# Fitting a Nanobody to a Charged, Greasy Helical Surface

A surface built from helices offers a binder ridges instead of a deep pocket. Here greasy side chains run along the middle of the site, with acidic and basic ones crowded around them. A binder must cover the grease without stranding a charge, and must give each charged neighbor a suitable partner.

The target is a HEPN domain-containing protein from a member of the Microgenomates group, and the binder is a nanobody. Every structure and outcome below is computed, not measured: these are a structural model's likely but unverified predictions.

Target sequence: MNTYISLSSLAMDLDRVSLGLYRKSYKMADRFTQEALKRKKEIDTRKVKPYVAKLLDDMERSLQSRDYVRKAEDALMYSTLFQNAALKSK

Starting nanobody: EVQLVESGGGLVQAGESLRLSCAASGSTLSNRAVGWYRQPPGKQREGVAAIMTSGLIVYAESVKGRFAISKANAKNTVYLQMNSLRPEDTAVYYCKVIKGSRHYWGQGTQVTVSS

Predicted complex (target, then binder):
Amino acid sequence: MNTYISLSSLAMDLDRVSLGLYRKSYKMADRFTQEALKRKKEIDTRKVKPYVAKLLDDMERSLQSRDYVRKAEDALMYSTLFQNAALKSK
Amino acid sequence: EVQLVESGGGLVQAGESLRLSCAASGSTLSNRAVGWYRQPPGKQREGVAAIMTSGLIVYAESVKGRFAISKANAKNTVYLQMNSLRPEDTAVYYCKVIKGSRHYWGQGTQVTVSS
Repeated sequence: MNTYISLSSLAMDLDRVSLGLYRKSYKMADRFTQEALKRKKEIDTRKVKPYVAKLLDDMERSLQSRDYVRKAEDALMYSTLFQNAALKSK
Repeated sequence: EVQLVESGGGLVQAGESLRLSCAASGSTLSNRAVGWYRQPPGKQREGVAAIMTSGLIVYAESVKGRFAISKANAKNTVYLQMNSLRPEDTAVYYCKVIKGSRHYWGQGTQVTVSS
């Protein structure tokens, strides 16, 4: 899997998690949470900077939160961080 | 409406320190995700440091050990302490806050590090 595509797709999944939680569309939020976790598993951590590998683990833990406001806001921050990392990987 | 004003940028010599400040208005920073980003000349914007809503702090590898992000909730301000500055740290630095489903960015402050 191309690292740019993987990180960009993850960023989009997390943006949708945030939007779903904010709008209380929990079926949508759950679906994109699962897509984000699947995407994380597909990323070869040997092909990303250690900083990005740490972000992936931290993001996964954040998606386990039951505080939906915090989860939505953190997801949006991780989305930005991963999109910026994707652009640097081009 | 959240507004962010960065300050503290300037011209310094390699090895020196700067502290950037980002004053927020229109919302409290308590329990918000906040971060610092930078855009070096001719390059893409990159993440520098962030504090997540949980209090978890993350740093880009290139700044870990030299920069420290902090948040003073009583002053509604985010700081970036930048030590041991290098010419490659030259960039416009932006503060960012997440509230709800929105990204709020400051206008940026220029940091220039000469050798």

Numbering runs sequentially along each chain and does not follow an antibody scheme. On the target, L55, L76, M77 and L81 supply much of the grease, while D58, E73 and D74 are acidic and R70 and K88 basic. In the starting design, the binder's R32 forms a salt bridge with the target's E73, and its E46 forms one with K88. Binder residues A33, M52, Y37, K96 and I98 all lie against M77, the center of the site. This starting design is the first "current lead", the design against which each new one is compared.

## Where the loops meet E73 and D74

The first design carries the substitution G100M, in CDR3. Its predicted affinity decreases sharply, so the starting design remains the current lead. G100 has no side chain, and its backbone hydrogen-bonds to the target's E73. M100 loses that bond and lies against the target's Y22 instead, while the neighboring S101 gains a hydrogen bond to S18. The likely reason is that the new greasy contact does not repay the lost bond to an acidic residue.

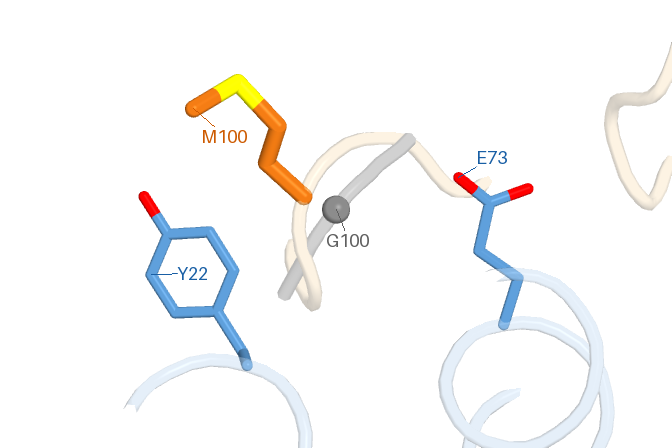
Close-up of G100M, with the old side chain in gray, the new one in orange and the target's Y22 and E73 in blue. Each close-up shows one of several predicted models, with close polar atoms joined by dashes; a bond that most other predictions lack is treated as absent in the text.

The next design tests A33P, in CDR1. Its predicted affinity is essentially unchanged, and the current lead stays in place. A33 sits on the target's M77; P33 keeps that contact and also reaches E73. Both side chains are small and uncharged, which probably explains why the exchange matters so little.

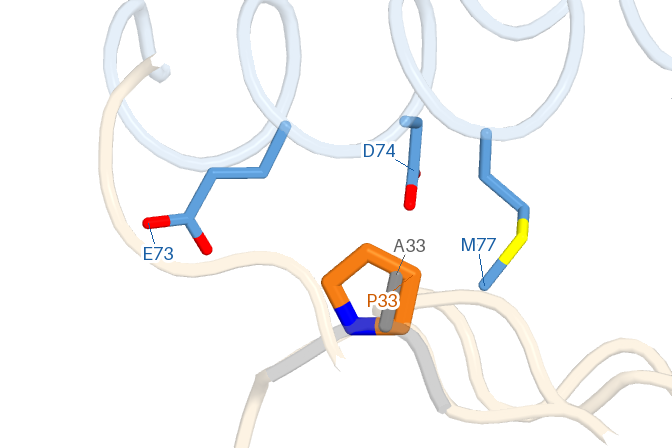
Close-up of A33P beside the target's E73, D74 and M77.

T53S shortens a CDR2 side chain by one methyl group. By the score it is level with the current lead, which is kept. T53 hydrogen-bonds to the target's D74 through both its backbone and its side chain, and rests against R70 and D74. S53 retains both bonds and the contact with R70, losing only the packing against D74. The hydroxyl group shared by the two residues plausibly does most of the work.

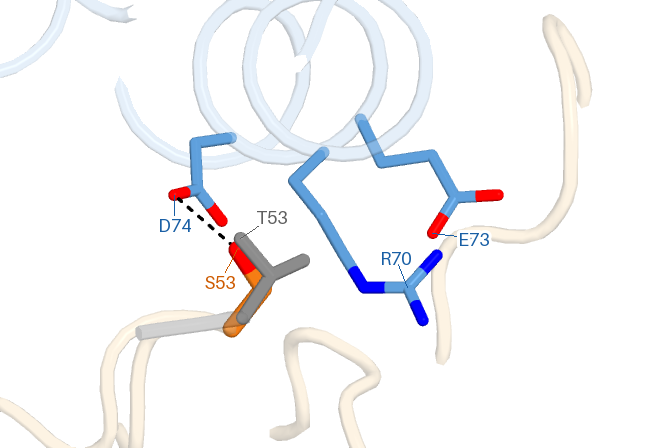
Close-up of T53S with the target's R70, E73 and D74.

## Along CDR3 and out to D58

R102V replaces a charged CDR3 side chain with a small greasy one. The predicted effect is neutral, and the substitution is not carried forward. Both R102 and V102 only graze the target's L76. With so little contact either way, the position seems to have little influence on the interface.

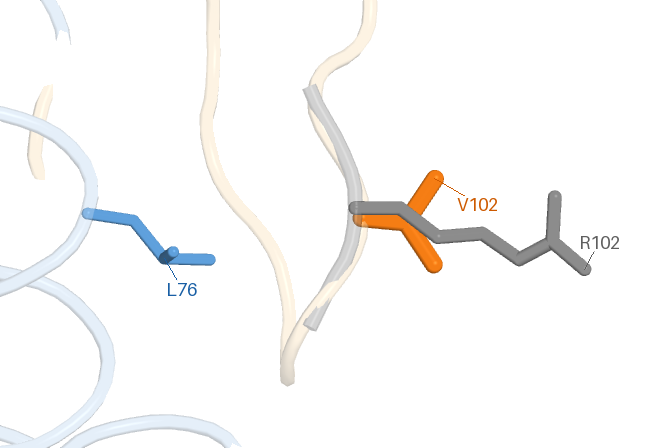
Close-up of R102V near the target's L76.

I98L, also in CDR3, exchanges one greasy side chain for another of equal size. The predicted effect is strongly negative, and I98 stays. In the current lead I98 lies against the target's E73, L76 and M77; with L98, the model no longer settles on a trustworthy placement for the binder. The contacts do not explain why so modest a change costs so much.

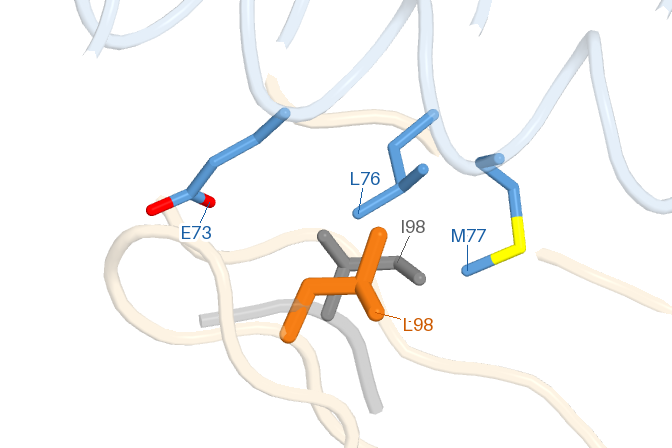
Close-up of I98L with the target's E73, L76 and M77.

The next design joins two substitutions, L56H+G100K, in CDR2 and CDR3. It is inferior by the score, and neither is kept. L56 rests against the target's D58; H56 does the same and adds a hydrogen bond to it. K100, like M100 before it, gives up the backbone bond to E73 and lies against Y22, while S101 again bonds to S18. The loss at E73 may outweigh the gain at D58, but the pair does not show how much each substitution contributes.

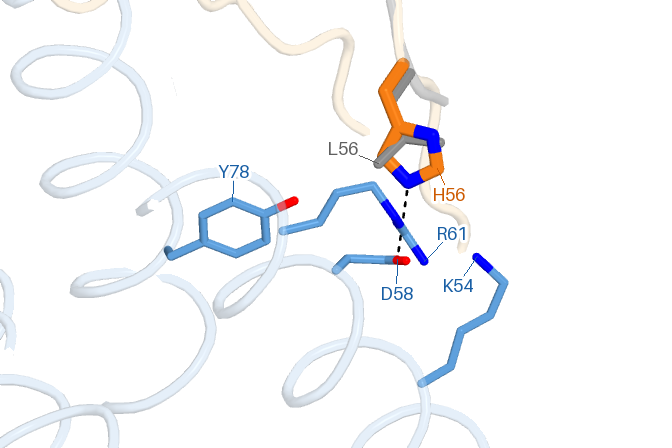
Close-up of L56H with the target's K54, D58, R61 and Y78.

K99L removes a positive charge from CDR3. Predicted affinity holds steady, and the current lead is retained. K99 comes only marginally close to the target's E73, and L99 does no more. Although a lysine could in principle attract an acidic residue, this one probably sits too loosely for its charge to count.

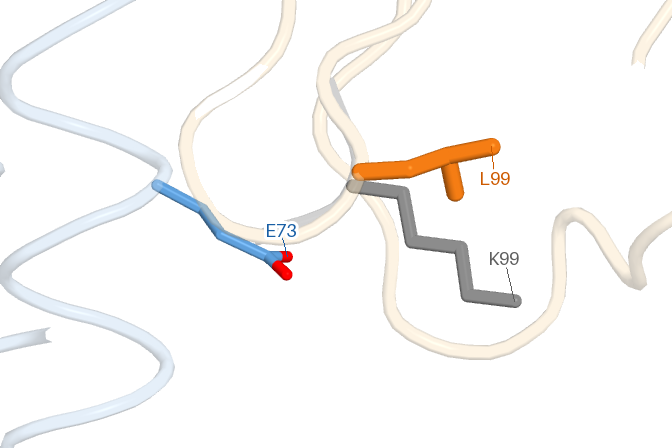
Close-up of K99L near the target's E73.

L56F returns to CDR2, this time alone. It scores about the same as the current lead and is not adopted. Both L56 and F56 lie against the target's D58, and no other contact changes. The larger aromatic ring finds no new partner, which fits the flat result.

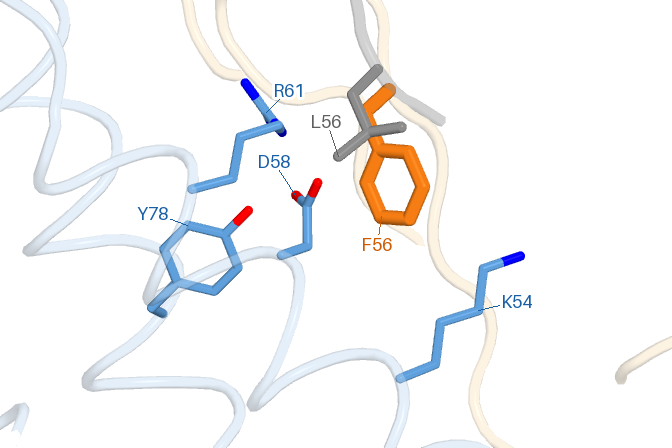
Close-up of L56F with the target's K54, D58, R61 and Y78.

## CDR1 and CDR3 around M77

A33P+I98T pairs a substitution already seen with a new one in CDR3. The design is superior by the score and becomes the current lead. P33 sits on the target's E73 and M77. T98 keeps I98's contacts with L76 and M77, and its side chain adds a hydrogen bond to the backbone of E73. Elsewhere, the binder's R45 bonds to N84 and its E61 rests against P50. Since A33P alone is neutral, the gain probably comes from I98T or from the pairing, but I98T has not been tested by itself.

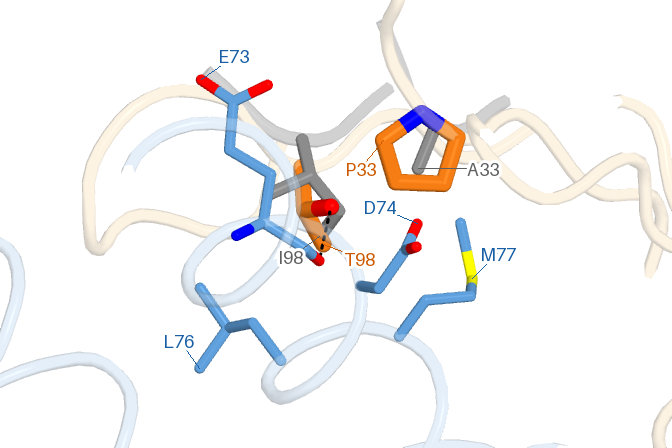
Close-up of I98T and A33P with the target's E73, D74, L76 and M77.

N31L+G100S changes CDR1 and CDR3 together. Predicted affinity decreases, and both positions revert. N31 lies at the margin of the target's R70 and E73, whereas L31 brushes only E73. S100 loses the backbone bond to E73 and rests against Y22, as the other side chains tried at this position do. E61 gains a contact with K49, while R45 loses its bond to N84. Even a small side chain at position 100 appears to cost the E73 bond, though L31 may share the blame.

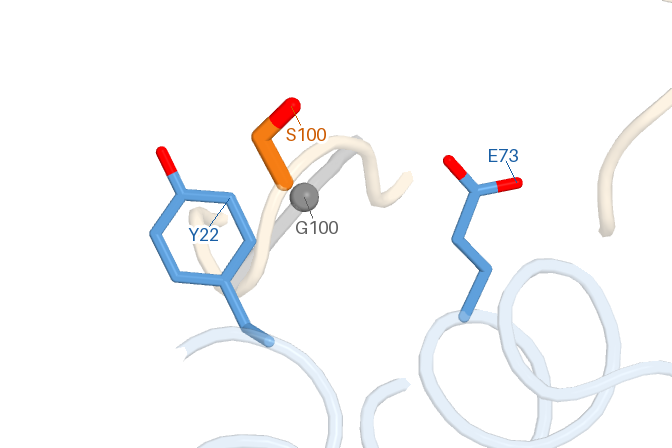
Close-up of G100S with the target's Y22 and E73.

T98W puts a large aromatic ring where the current lead has a small polar side chain. The predicted effect is strongly negative, and T98 remains. T98 bonds to the backbone of the target's E73 and rests on L76 and M77; with W98, the model loses confidence in how the binder sits. Tryptophan is probably too bulky for this spot.

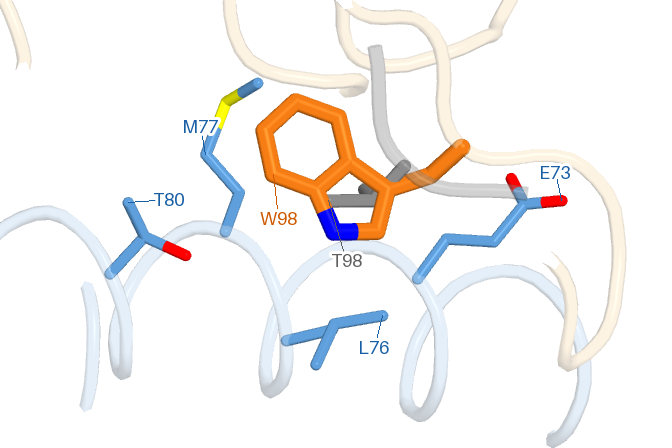
Close-up of T98W with the target's E73, L76, M77 and T80.

## The CDR1 core and the CDR2 turn

V34T+S54L alters one residue in CDR1 and one in CDR2. Predicted affinity falls steeply, and neither change is kept. V34 only skims the target's M77, and S54 only skims R61 and D74; T34 and L54 hold no steady contact at all. The whole binder shifts, and Y37 comes away from M77, R45 from N84 and E61 from P50. A greasy leucine near charged residues is a plausible cause, but the two substitutions are not separated here.

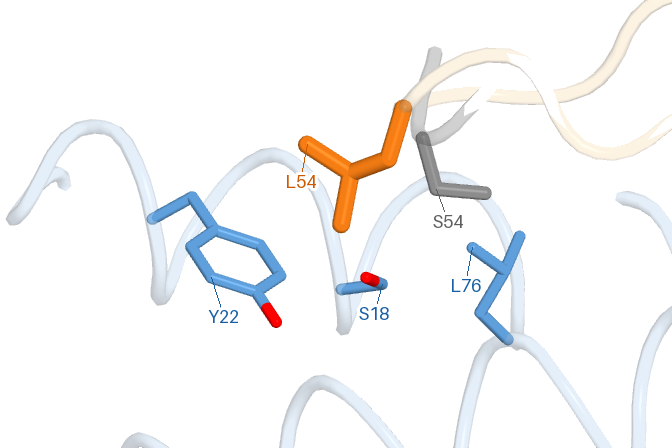
Close-up of S54L with the target's S18, Y22 and L76, the old binder laid onto the new pose.

P33K places a long, charged side chain in CDR1. It is far inferior by the score, so P33 stays. P33 rests on the target's E73 and M77; with K33, no dependable placement emerges. Lysine might be expected to suit E73, but its length and charge are probably a poor match for a spot so close to greasy M77.

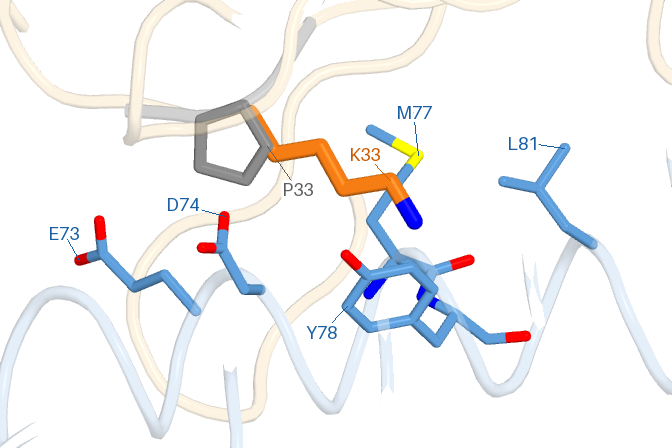
Close-up of P33K with the target's E73, D74, M77, Y78 and L81, the variant laid onto the earlier design's pose.

## CDR3 from T80 to Y22

K96M exchanges a charged CDR3 side chain for a greasy one of similar length. Predicted affinity increases, and the design becomes the current lead. K96 lies against the target's M77 and T80 and hydrogen-bonds to T80; M96 keeps the packing but not the bond. Elsewhere, E61 gains a bond to the backbone of Y51, while R45 loses its bond to N84 and T53 its contact with R70. An uncharged side chain is probably the better companion for M77.

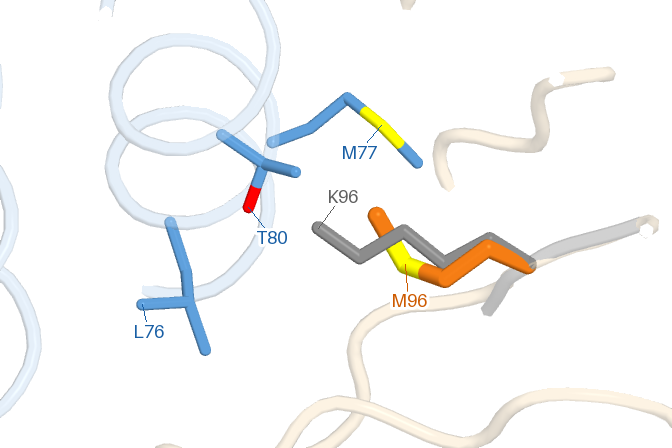
Close-up of K96M with the target's L76, M77 and T80.

S101H enlarges a side chain further along CDR3. The score barely distinguishes it from the current lead, and S101 is retained. S101 touches the target's L19 and Y22. H101 keeps both, adds S18 and L76, and hydrogen-bonds to D15, at both its side chain and its backbone. Meanwhile Q44 loses L87, T98 loses its packing against E73, and W105 loses T80. These scattered losses may cancel the local gain.

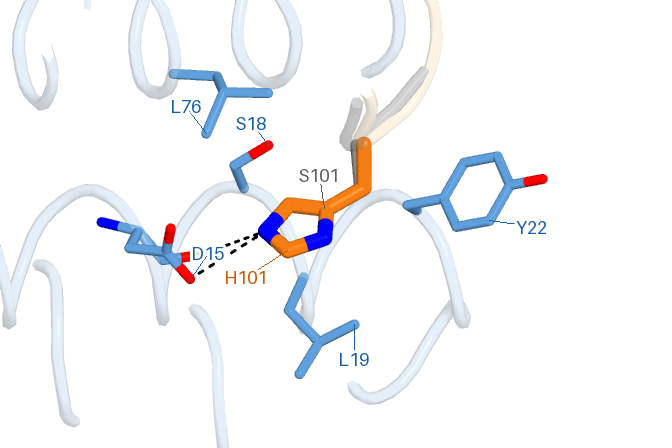
Close-up of S101H with the target's D15, S18, L19, Y22 and L76.

## CDR2 between D58 and R70, and the CDR1 residue behind it

V34T now appears alone. The predicted effect is negligible, and V34 stays. Both V34 and T34 merely skim the target's M77, while the binder's A50 gains a contact with L81. The position probably touches too little to matter much. The earlier collapse of V34T+S54L therefore points toward S54L or the combination, although that pair was tested on a different lead.

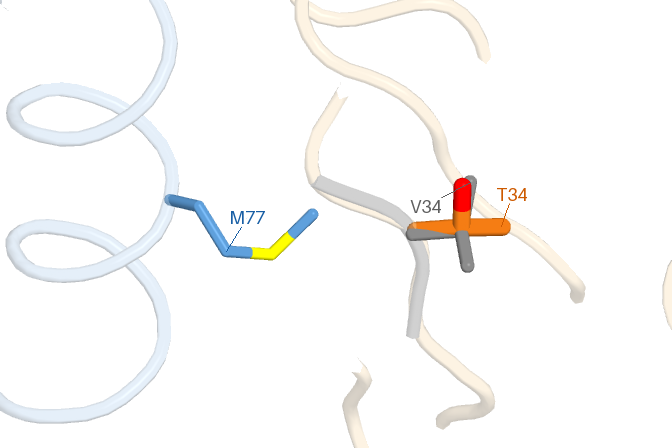
Close-up of V34T near the target's M77.

S54Y sets a large aromatic side chain in CDR2. Predicted affinity stays about where it was, and the substitution is not adopted. In the current lead, S54 hydrogen-bonds to the target's D58. Y54 gives this up, bonding to S65 instead and lying against S65 and R70. Nearby, T53 gains packing against R70 but loses it against D74. One set of polar contacts seems to replace another at no net profit.

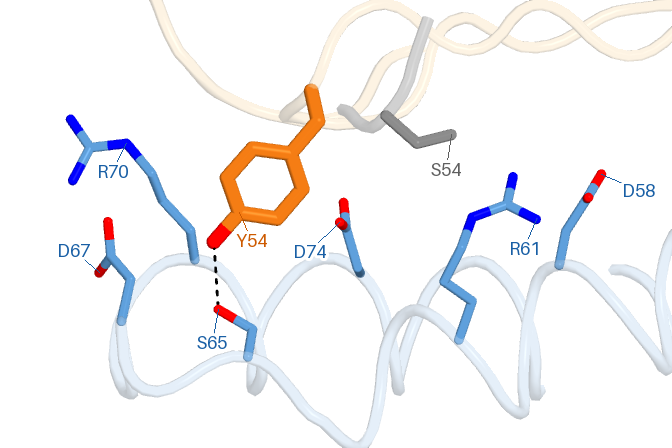
Close-up of S54Y with the target's D58, R61, S65, D67, R70 and D74.

S54T makes a smaller change at the same position, adding a single methyl group. This design is superior by the score and becomes the current lead. T54 keeps the hydrogen bond to the target's D58 and also rests against D58 and S62. Around it, N31 gains a bond to R70, T53 packs against R70, and V58 reaches Y51. Threonine probably helps by adding a little bulk without giving up the hydroxyl.

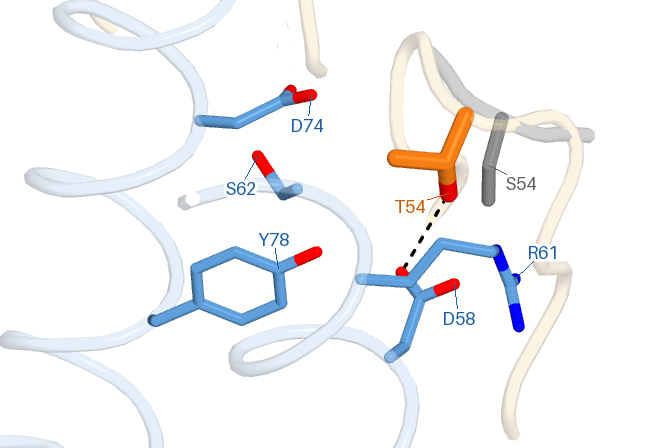
Close-up of S54T with the target's D58, R61, S62, D74 and Y78.

## Beneath the CDR1 loop

G35F fills a position in CDR1 that has no side chain. Predicted affinity decreases sharply, and G35 is kept. G35 scarcely meets the target's M77, whereas F35 lies against M77, T80, L81 and N84, and both A50 and M52 gain contacts with the target. In exchange, N31 loses its bond and packing with R70, and P33 loses E73. The bulky ring probably disturbs the rest of CDR1, so extra greasy contact does not guarantee a better score.

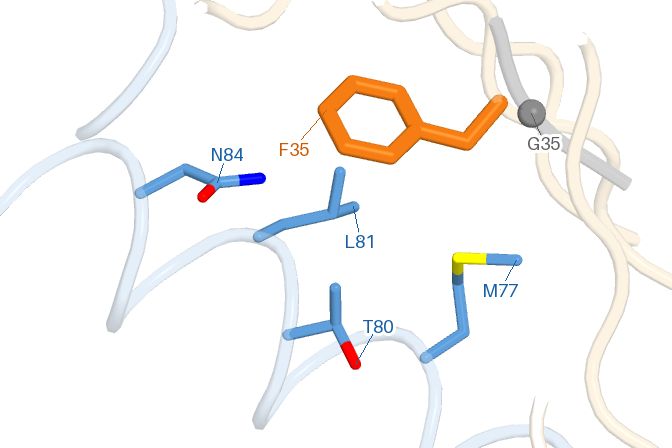
Close-up of G35F with the target's M77, T80, L81 and N84.

## What this surface asks of a binder

The overall best is the design carrying A33P+I98T+K96M+S54T, and its predicted affinity is far above that of the starting nanobody.

Final nanobody: EVQLVESGGGLVQAGESLRLSCAASGSTLSNRPVGWYRQPPGKQREGVAAIMTTGLIVYAESVKGRFAISKANAKNTVYLQMNSLRPEDTAVYYCMVTKGSRHYWGQGTQVTVSS

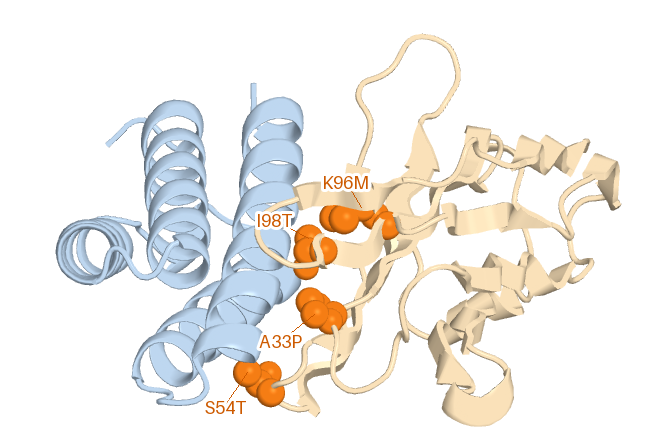
The whole final complex, with the target in pale blue, the binder in pale orange and the side chains that differ from the start shown as orange spheres.

The predictions favor a compact, mostly uncharged center over the target's M77. Position 96 does better with methionine than with lysine. Position 33 accepts alanine or proline but not lysine. Position 98 is exacting: leucine and tryptophan both fail badly there, while threonine, which can bond to the backbone of E73, appears only in designs that also carry P33, so its own share of the gain is unproven.

Around that center, the predictions favor small polar groups facing the charges. At position 53, threonine and serine serve equally well beside D74. At position 54, threonine beats serine, tyrosine merely matches it, and leucine is suspect, having been tried only alongside V34T. R32 and E46 pair with E73 and K88 in the final model, but neither was varied.

Glycine is favored at position 100. Methionine, lysine and serine all lose the backbone bond to E73 there and all score lower, though only methionine was tested alone. Glycine is also favored at position 35, where phenylalanine gains contacts yet scores far worse. Positions 34, 99 and 102 tolerate the single changes tried, as does position 56 with phenylalanine; there is little to win at any of them. One untested weakness remains: the binder's K64 lies close to the target's K54, a pairing of like charges that a binder for this surface would do well to avoid.